# Nanobody Side Chains at the Surface of a DUF596 Protein

The target is a DUF596 domain-containing protein from Pseudomonadota.

Target sequence: MLTQEQIDFIYEDLIHAFDFLWFNIGHAYGMYAAQTDKDSFAERKNDFLFLLGKLLDEGKLKLAKKGKFLSGTTTELVEMFRKSFPDSDEAVDLGGAGIWFFTDECPAGAVWVFKEEGENEQGEKNEDCYLWT

Starting nanobody, numbered sequentially along the chain: AVQLQASGGGFVQPGGSLRLSCAASGFTVSDWVNGWFRQAPGKEREFVSAIAAGSDSTYYADSVKGRFTISRDNSKNTVYLQMNSLRAEDTATYYCAAKNTLYYYLEYYGWYWGQGTQVTVSS

Here is the predicted structure of the unmutated complex.
Amino acid sequence: MLTQEQIDFIYEDLIHAFDFLWFNIGHAYGMYAAQTDKDSFAERKNDFLFLLGKLLDEGKLKLAKKGKFLSGTTTELVEMFRKSFPDSDEAVDLGGAGIWFFTDECPAGAVWVFKEEGENEQGEKNEDCYLWT
Amino acid sequence: AVQLQASGGGFVQPGGSLRLSCAASGFTVSDWVNGWFRQAPGKEREFVSAIAAGSDSTYYADSVKGRFTISRDNSKNTVYLQMNSLRAEDTATYYCAAKNTLYYYLEYYGWYWGQGTQVTVSS
């Protein structure tokens, strides 16, 4: 389970695809790239799913596939990922680089949401900005 | 400093071919995982192909298997993507990328990205 300090560190750089989030969770468990650890895999998967739900609830993240945003409650979207998530580090990494997150078997990619406060020069509220990964 | 320079994009008719090149500096291409990704506007970045560190093992997205071939030339420190039988849906900006799989000594654990090269497949 991640500490709040580890979560805060991860939150400093929310601009990358999900392979980066998965690797940072692994690093919090003392893992290096290309390493496997079947004893921690279930806990790391649960941490990934927890952060996914947290980021969706906070409005910092949207999920998309093939150019379309996915709809659903946070619970539904997290469960979609849980069911699709591989059962081992080897299947997530696909040659040591977390390639599964970029494949069609991964149900969605990350779209990061940046909320702009205030109004533009015409008095209209600023729109959200999206970073597609 | 790690740098990746993609080139070779262009306009091509459906069924045509292109070869993309990615010249690398600041690392040896055989020591890192090298990959090609693509992104159309308003869509997520999509994996295209990768070649493993230390071996010639290759990986392809299902949408490009049998049509695209990744390779590298260690003497030129360059990675290639040969794209055959191109389709309209292959239209995208193509990015070469590399990932250091020995991350435990690095501050950055993600992919290093080249600037993109545009591929447009249109009749």
């Amino acid at each position: 389970m991640l500490t709040q300090e580890q979560i805060d560190f991860i939150y400093e750089d929310l601009i990358h695809a999900f392979d980066f989030l998965w690797f940072n969770i692994g690093h919090a468990y003392g893992m290096y790239a290309a390493q496997t650890d079947k004893d921690s895999f279930a806990e790391r998967k649960n941490d990934f799913l927890f952060l996914l739900g947290k980021l969706l609830d906070e409005g910092k993240l949207k999920l998309a596939k093939k150019g379309k945003f996915l709809s659903g409650t946070t619970t539904e979207l997290v469960e979609m990922f849980r069911k699709s998530f591989p059962d081992s580090d080897e299947a997530v990494d696909l040659g040591g680089a977390g390639i599964w997150f970029f494949t069609d078997e991964c149900p969605a990619g990350a779209v990061w949401v940046f909320k702009e406060e205030g109004e533009n020069e015409q008095g209209e509220k600023n729109e959200d900005c999206y970073l597609w990964t | 400093a790690v740098q990746l320079q993609a080139s070779g994009g262009g306009f091509v008719q459906p069924g045509g071919s292109l070869r993309l090149s990615c010249a690398a500096s600041g690392f040896t291409v055989s020591d890192w995982v090298n990959g090609w990704f693509r992104q159309a506007p308003g869509k997520e970045r999509e994996f295209v192909s990768a070649i493993a560190a230390g071996s010639d093992s290759t990986y392809y997205a299902d949408s490009v298997k049998g049509r695209f071939t990744i390779s590298r030339d260690n003497s030129k420190n360059t990675v290639y993507l040969q794209m055959n039988s191109l389709r309209a849906e292959d239209t995208a900006t193509y990015y070469c990328a590399a990932k250091n799989t020995l991350y435990y000594y690095l501050e950055y654990y993600g992919w290093y990205w080249g600037q993109g090269t545009q591929v447009t497949v249109s009749s």

All structures and outcomes here are computed predictions, and none has been tested by experiment.

## Round 1: Y59Q, Y104F and W111N

With Y59Q in CDR2 and Y104F and W111N in CDR3, predicted binding is weaker. In the starting design, Tyr59 rests on target Leu94 and Tyr104 on target Tyr32, while Trp111 hydrogen-bonds to target Asp19 and lies against Ala97 and Ile99. The variant cannot be placed reliably, and no single replacement can be blamed. The starting design remains the template, the best design so far and the basis for the next round.

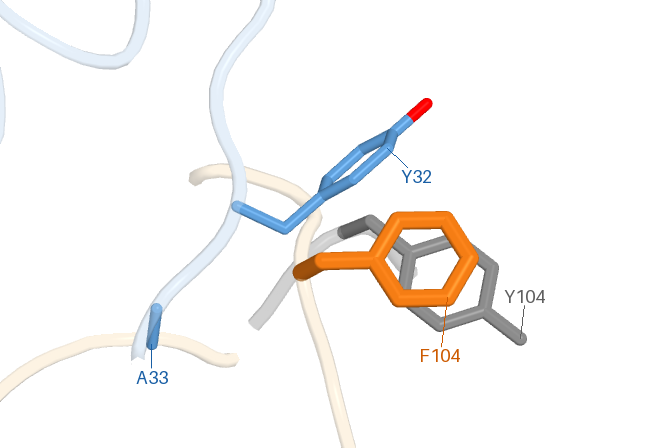
Y104F near target Tyr32 and Ala33, with the variant laid onto the template's pose, the old side chain gray, the new one orange and target residues blue. Throughout, dashed lines are the polar contacts of just the one model drawn; the text goes by what most predictions agree on, which may be fewer bonds.

## Round 2: Y109M

The CDR3 replacement Y109M leaves predicted affinity about the same and is not kept. Tyr109 lies against Phe20, Phe23 and His27 on a target helix and hydrogen-bonds to the histidine. Methionine only grazes target Phe20 and Ala33, so the tyrosine's contacts appear dispensable.

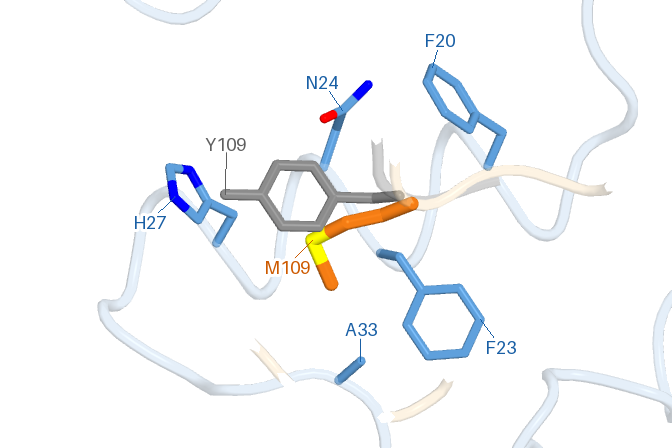
Y109M with target Phe20, Phe23, Asn24, His27 and Ala33.

## Round 3: V33Q

Predicted binding hardly changes with V33Q in CDR1, and the template stands. Val33 touches target Ala97; glutamine keeps that contact, reaches target Ile99 and hydrogen-bonds to the Ala97 backbone. Meanwhile, binder Lys99 loses its bond to that backbone and binder Trp111 leaves Ile99. Gains and losses may simply cancel.

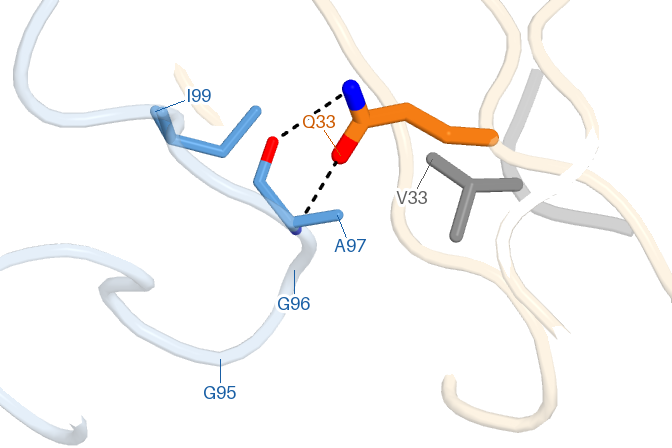
V33Q beside target Gly95, Gly96, Ala97 and Ile99.

## Round 4: N100Q, Y109W and G110P

The CDR3 variant carrying N100Q, Y109W and G110P is predicted to bind far more weakly and is dropped. In the template, Asn100 brushes target Ala33, Gly110 brushes target Phe20, and Tyr109 sits on the helix. A bulkier ring or proline's restricted backbone could disturb the loop, but the variant has no dependable pose and the cause remains open.

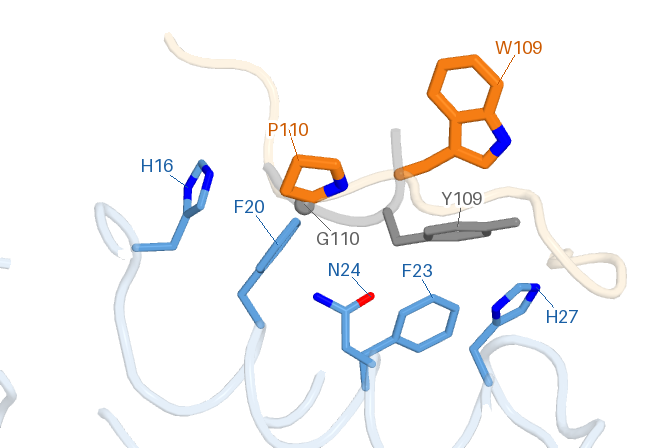
Y109W and G110P, laid onto the template's pose, near target His16, Phe20, Phe23, Asn24 and His27.

## Round 5: Y103L

After Y103L in CDR3, predicted affinity holds steady, leaving the template unchanged. Tyr103 presses against target Phe23 and Ala33, whereas leucine only skims target Tyr32 and Ala33. Binder Val33 gains contact with target Gly96. An aromatic ring at position 103 seems unnecessary.

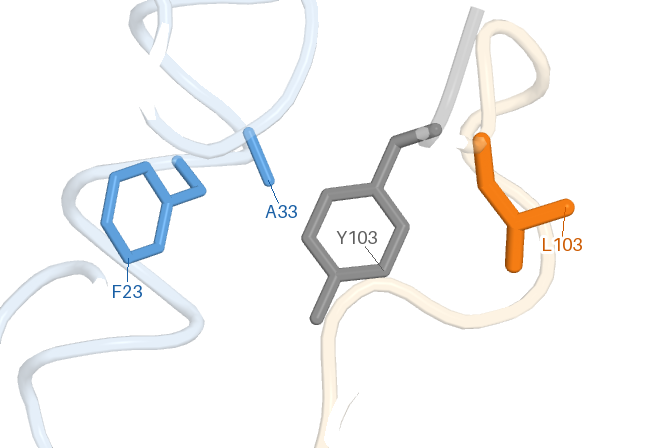
Y103L next to target Phe23 and Ala33.

## Round 6: Y103G, Y104F and W111A

Predicted affinity falls sharply when Y103G, Y104F and W111A are combined, and none is kept. They remove the ring facing target Phe23, the hydroxyl of the tyrosine on target Tyr32, and the indole spanning target Asp19, Ala97 and Ile99. No trustworthy pose emerges. As in Round 1, Y104F accompanies the loss of Trp111, so their effects cannot be separated.

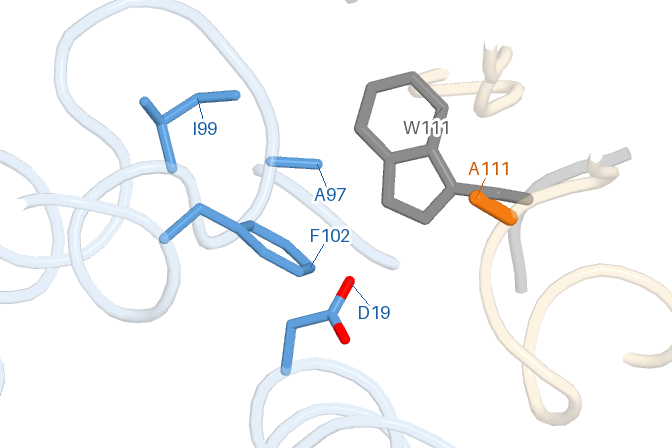
W111A with target Asp19, Ala97, Ile99 and Phe102.

## Round 7: K99F, Y103V and Y109M

With K99F, Y103V and Y109M in CDR3, predicted binding is much stronger, and this variant becomes the template. Binder Lys99 forms a salt bridge with target Asp19, touches Ala97 and hydrogen-bonds to its backbone. Phenylalanine gives up the polar bonds and nestles among target Phe23, Ala33, Ala34 and Ala97. Val103 makes only glancing contact with target Tyr32 and Ala33, while Met109 lies on target Asn24 and His27.

The nanobody also shifts. Its framework residues Lys43 and Arg45 meet target Lys66 and Phe102, respectively, although Glu44 loses a bond to the backbone of target Gly67 and Glu46 nears the similarly charged target Asp104. Burying a ring instead of a charge among nonpolar groups plausibly helps, but this round alone cannot assign the credit.

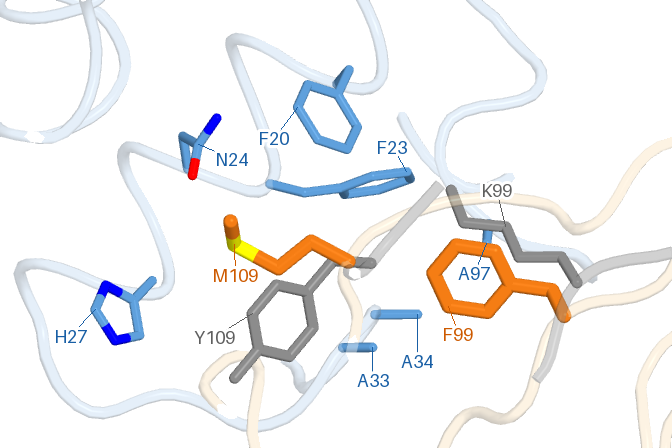
Y109M and K99F among target Phe20, Phe23, Asn24, His27, Ala33, Ala34 and Ala97.

## Round 8: F99K, Y104T and L106P

Combining F99K, Y104T and L106P in CDR3 makes predicted binding weaker, so the template stays. Lys99 regains its bonds to target Asp19 and Ala97 but lacks the ring's contacts with Ala33 and Ala34. Thr104 sits more firmly on target Tyr32 than tyrosine does, and its backbone bonds to target His27. Pro106 reaches target Phe9 and His27, where leucine has no lasting contact. These additions apparently fail to offset the losses, which include framework contacts with target Lys66 and Phe102.

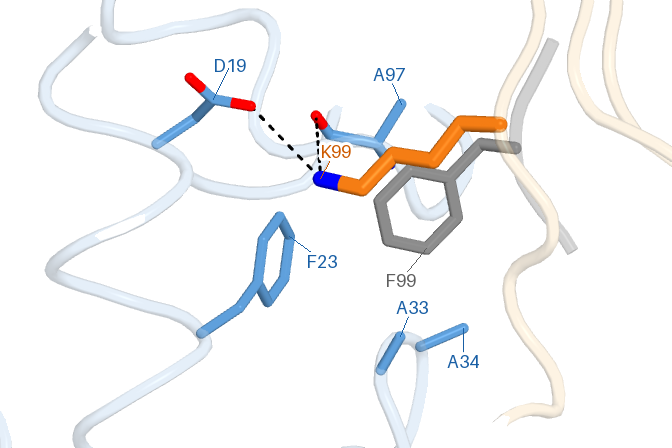
F99K with target Asp19, Phe23, Ala33, Ala34 and Ala97.

## Round 9: F99W

The F99W variant is predicted to bind much more weakly and is set aside. Tryptophan still touches target Ala33, Ala34 and Ala97 but loses Phe23. The larger indole probably cannot settle as the phenyl ring does, suggesting that shape matters here as well as hydrophobicity.

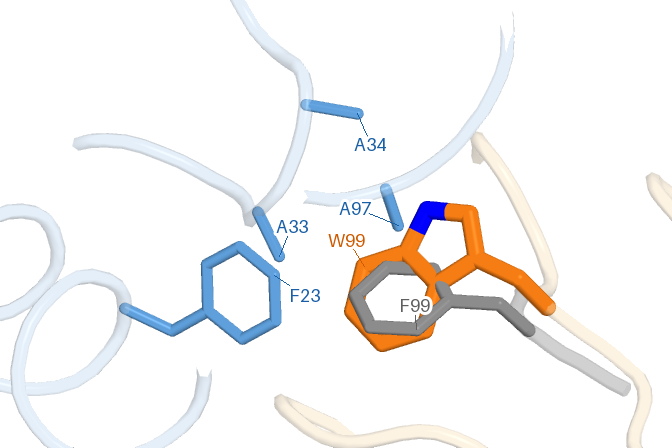
F99W beside target Phe23, Ala33, Ala34 and Ala97.

## Round 10: W111I

With W111I, predicted affinity falls steeply, and tryptophan is retained. In this template, Trp111 covers target Ala97 and Ile99 and hydrogen-bonds to the Ala97 backbone. Isoleucine's side chain offers neither a flat face nor a hydrogen-bond donor. That may explain the loss, although the variant's placement is too uncertain to show its contacts.

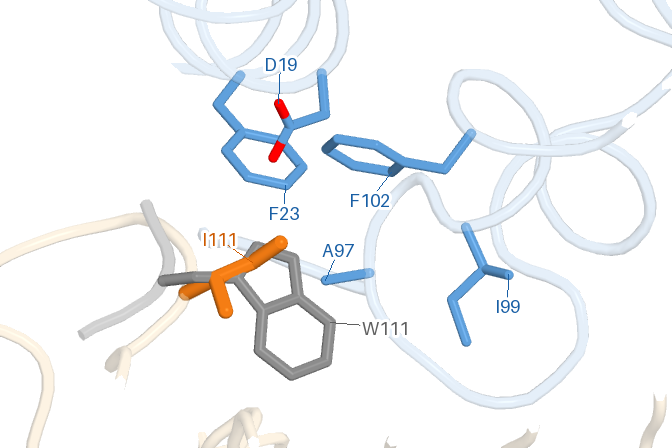
W111I near target Asp19, Phe23, Ala97, Ile99 and Phe102.

## Round 11: L102H

L102H in CDR3 has little effect on predicted binding and is not carried forward. Binder Leu102 only grazes target Tyr32, and histidine finds no stable partner. Contacts appear elsewhere, including binder Tyr108 on target Phe20, without clear benefit. Position 102 seems peripheral in this template.

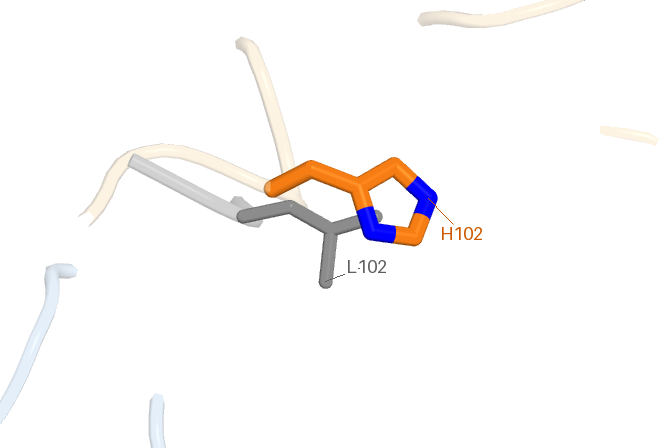
L102H, with no target residue close enough to be drawn.

## Round 12: Y105T

Predicted affinity rises with Y105T in CDR3, which enters the template. Tyr105 leans on target His27, Tyr32 and Ala33, yet threonine makes no persistent contact, so local packing does not explain the gain. Elsewhere, binder Gln39 and Glu44 bond to the backbones of target Trp132 and Gly67, respectively, and binder Tyr108 meets target Phe20. Removing the ring may let the nanobody seat more comfortably.

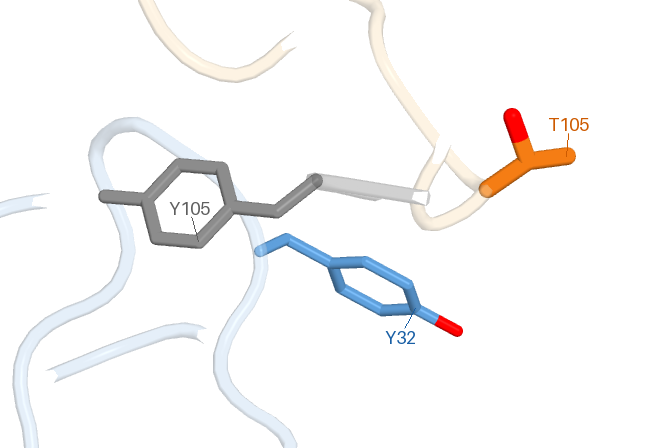
Y105T near target Tyr32, with the old binder laid onto the new pose.

## Round 13: L106Y

The L106Y variant is predicted to bind about as tightly as the template, which keeps its leucine. Leu106 now rests on target His27. Tyrosine extends that contact to target Tyr32, while binder Glu44 loses its bond to target Gly67. The extra aromatic surface brings no evident advantage.

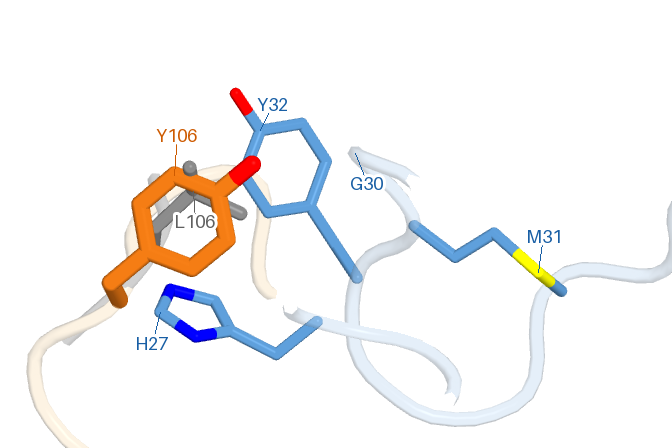
L106Y with target His27, Gly30, Met31 and Tyr32.

## Round 14: F99K

With F99K alone, predicted binding is far weaker, and phenylalanine stays. Lysine restores the salt bridge to target Asp19 and the bond to the Ala97 backbone, but abandons Phe23, Ala33 and Ala34. The nanobody moves, losing framework contacts with target Lys66, Gly67 and Trp132.

This comparison isolates binder position 99 and supports a major role for phenylalanine in Round 7. The salt bridge probably cannot repay both the lost packing and the cost of stripping water from a charge.

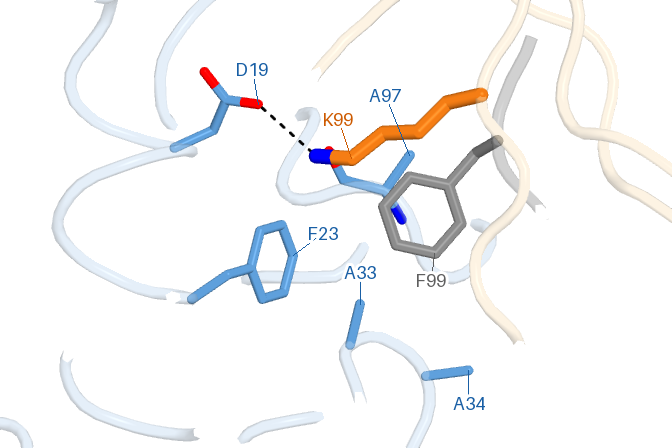
F99K among target Asp19, Phe23, Ala33, Ala34 and Ala97.

## Round 15: G110K

The CDR3 variant G110K is predicted to bind more tightly and becomes the template. Gly110 lightly touches target Phe20 and Phe23, whereas lysine has no consistent partner. Elsewhere, binder Glu44 gains a salt bridge with target Lys65, Tyr59 meets target Leu94 and Leu102 meets target Tyr32, while contacts with target Gly67 and Trp132 disappear. The benefit looks indirect, perhaps because replacing glycine limits the loop's flexibility.

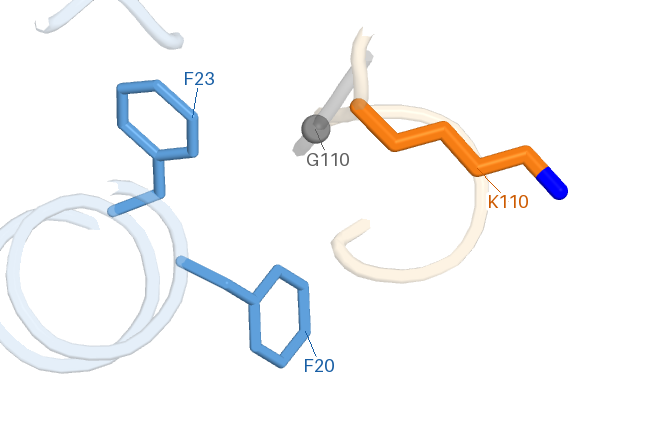
G110K near target Phe20 and Phe23.

## Round 16: W111L

Predicted affinity falls greatly with W111L, and the template is unchanged. Trp111 bonds to the backbone of target Ala97 and lies on target Ile99; leucine touches target Phe102 instead. A new backbone hydrogen bond between binder Val103 and target Ala33 does not compensate. As with isoleucine, hydrophobicity alone appears insufficient.

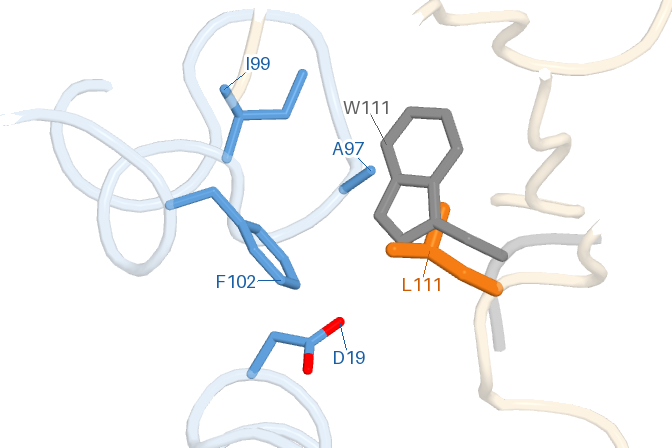
W111L beside target Asp19, Ala97, Ile99 and Phe102.

## The resulting design

The best design is that of Round 15. It carries K99F, Y103V, Y105T, Y109M and G110K, has a confidently modelled interface, and is predicted to bind far more tightly than the starting nanobody.

Final sequence: AVQLQASGGGFVQPGGSLRLSCAASGFTVSDWVNGWFRQAPGKEREFVSAIAAGSDSTYYADSVKGRFTISRDNSKNTVYLQMNSLRAEDTATYYCAAFNTLVYTLEYMKWYWGQGTQVTVSS

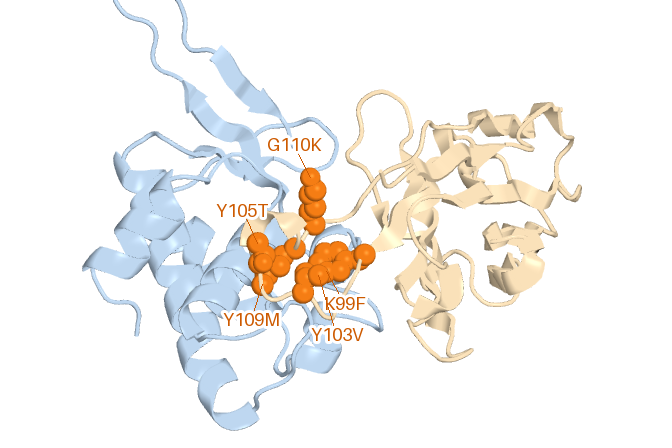
The final complex, with the target pale blue, the binder pale orange and side chains that differ from the start as orange spheres.

## What the target wants from a binder

The predictions favor two aromatic anchors in CDR3. Binder position 99 is best served by phenylalanine against target Phe23, Ala33 and Ala97, and position 111 by tryptophan, which covers target Ile99 and bonds to the Ala97 backbone.

Around these anchors, binder Leu106 and Met109 cover the target helix bearing Phe23 and His27, though tyrosine does about as well at either position. In the framework, Phe37 and Phe47 meet target Phe102 and Glu44 pairs with target Lys65, but no replacement tests their importance. The predictions also prefer threonine to tyrosine at binder position 105 and lysine to glycine at 110, apparently for indirect reasons.

The choices to avoid, on these predictions, are lysine or tryptophan at binder position 99, even though lysine offers a salt bridge, and an aliphatic side chain in place of the indole at 111.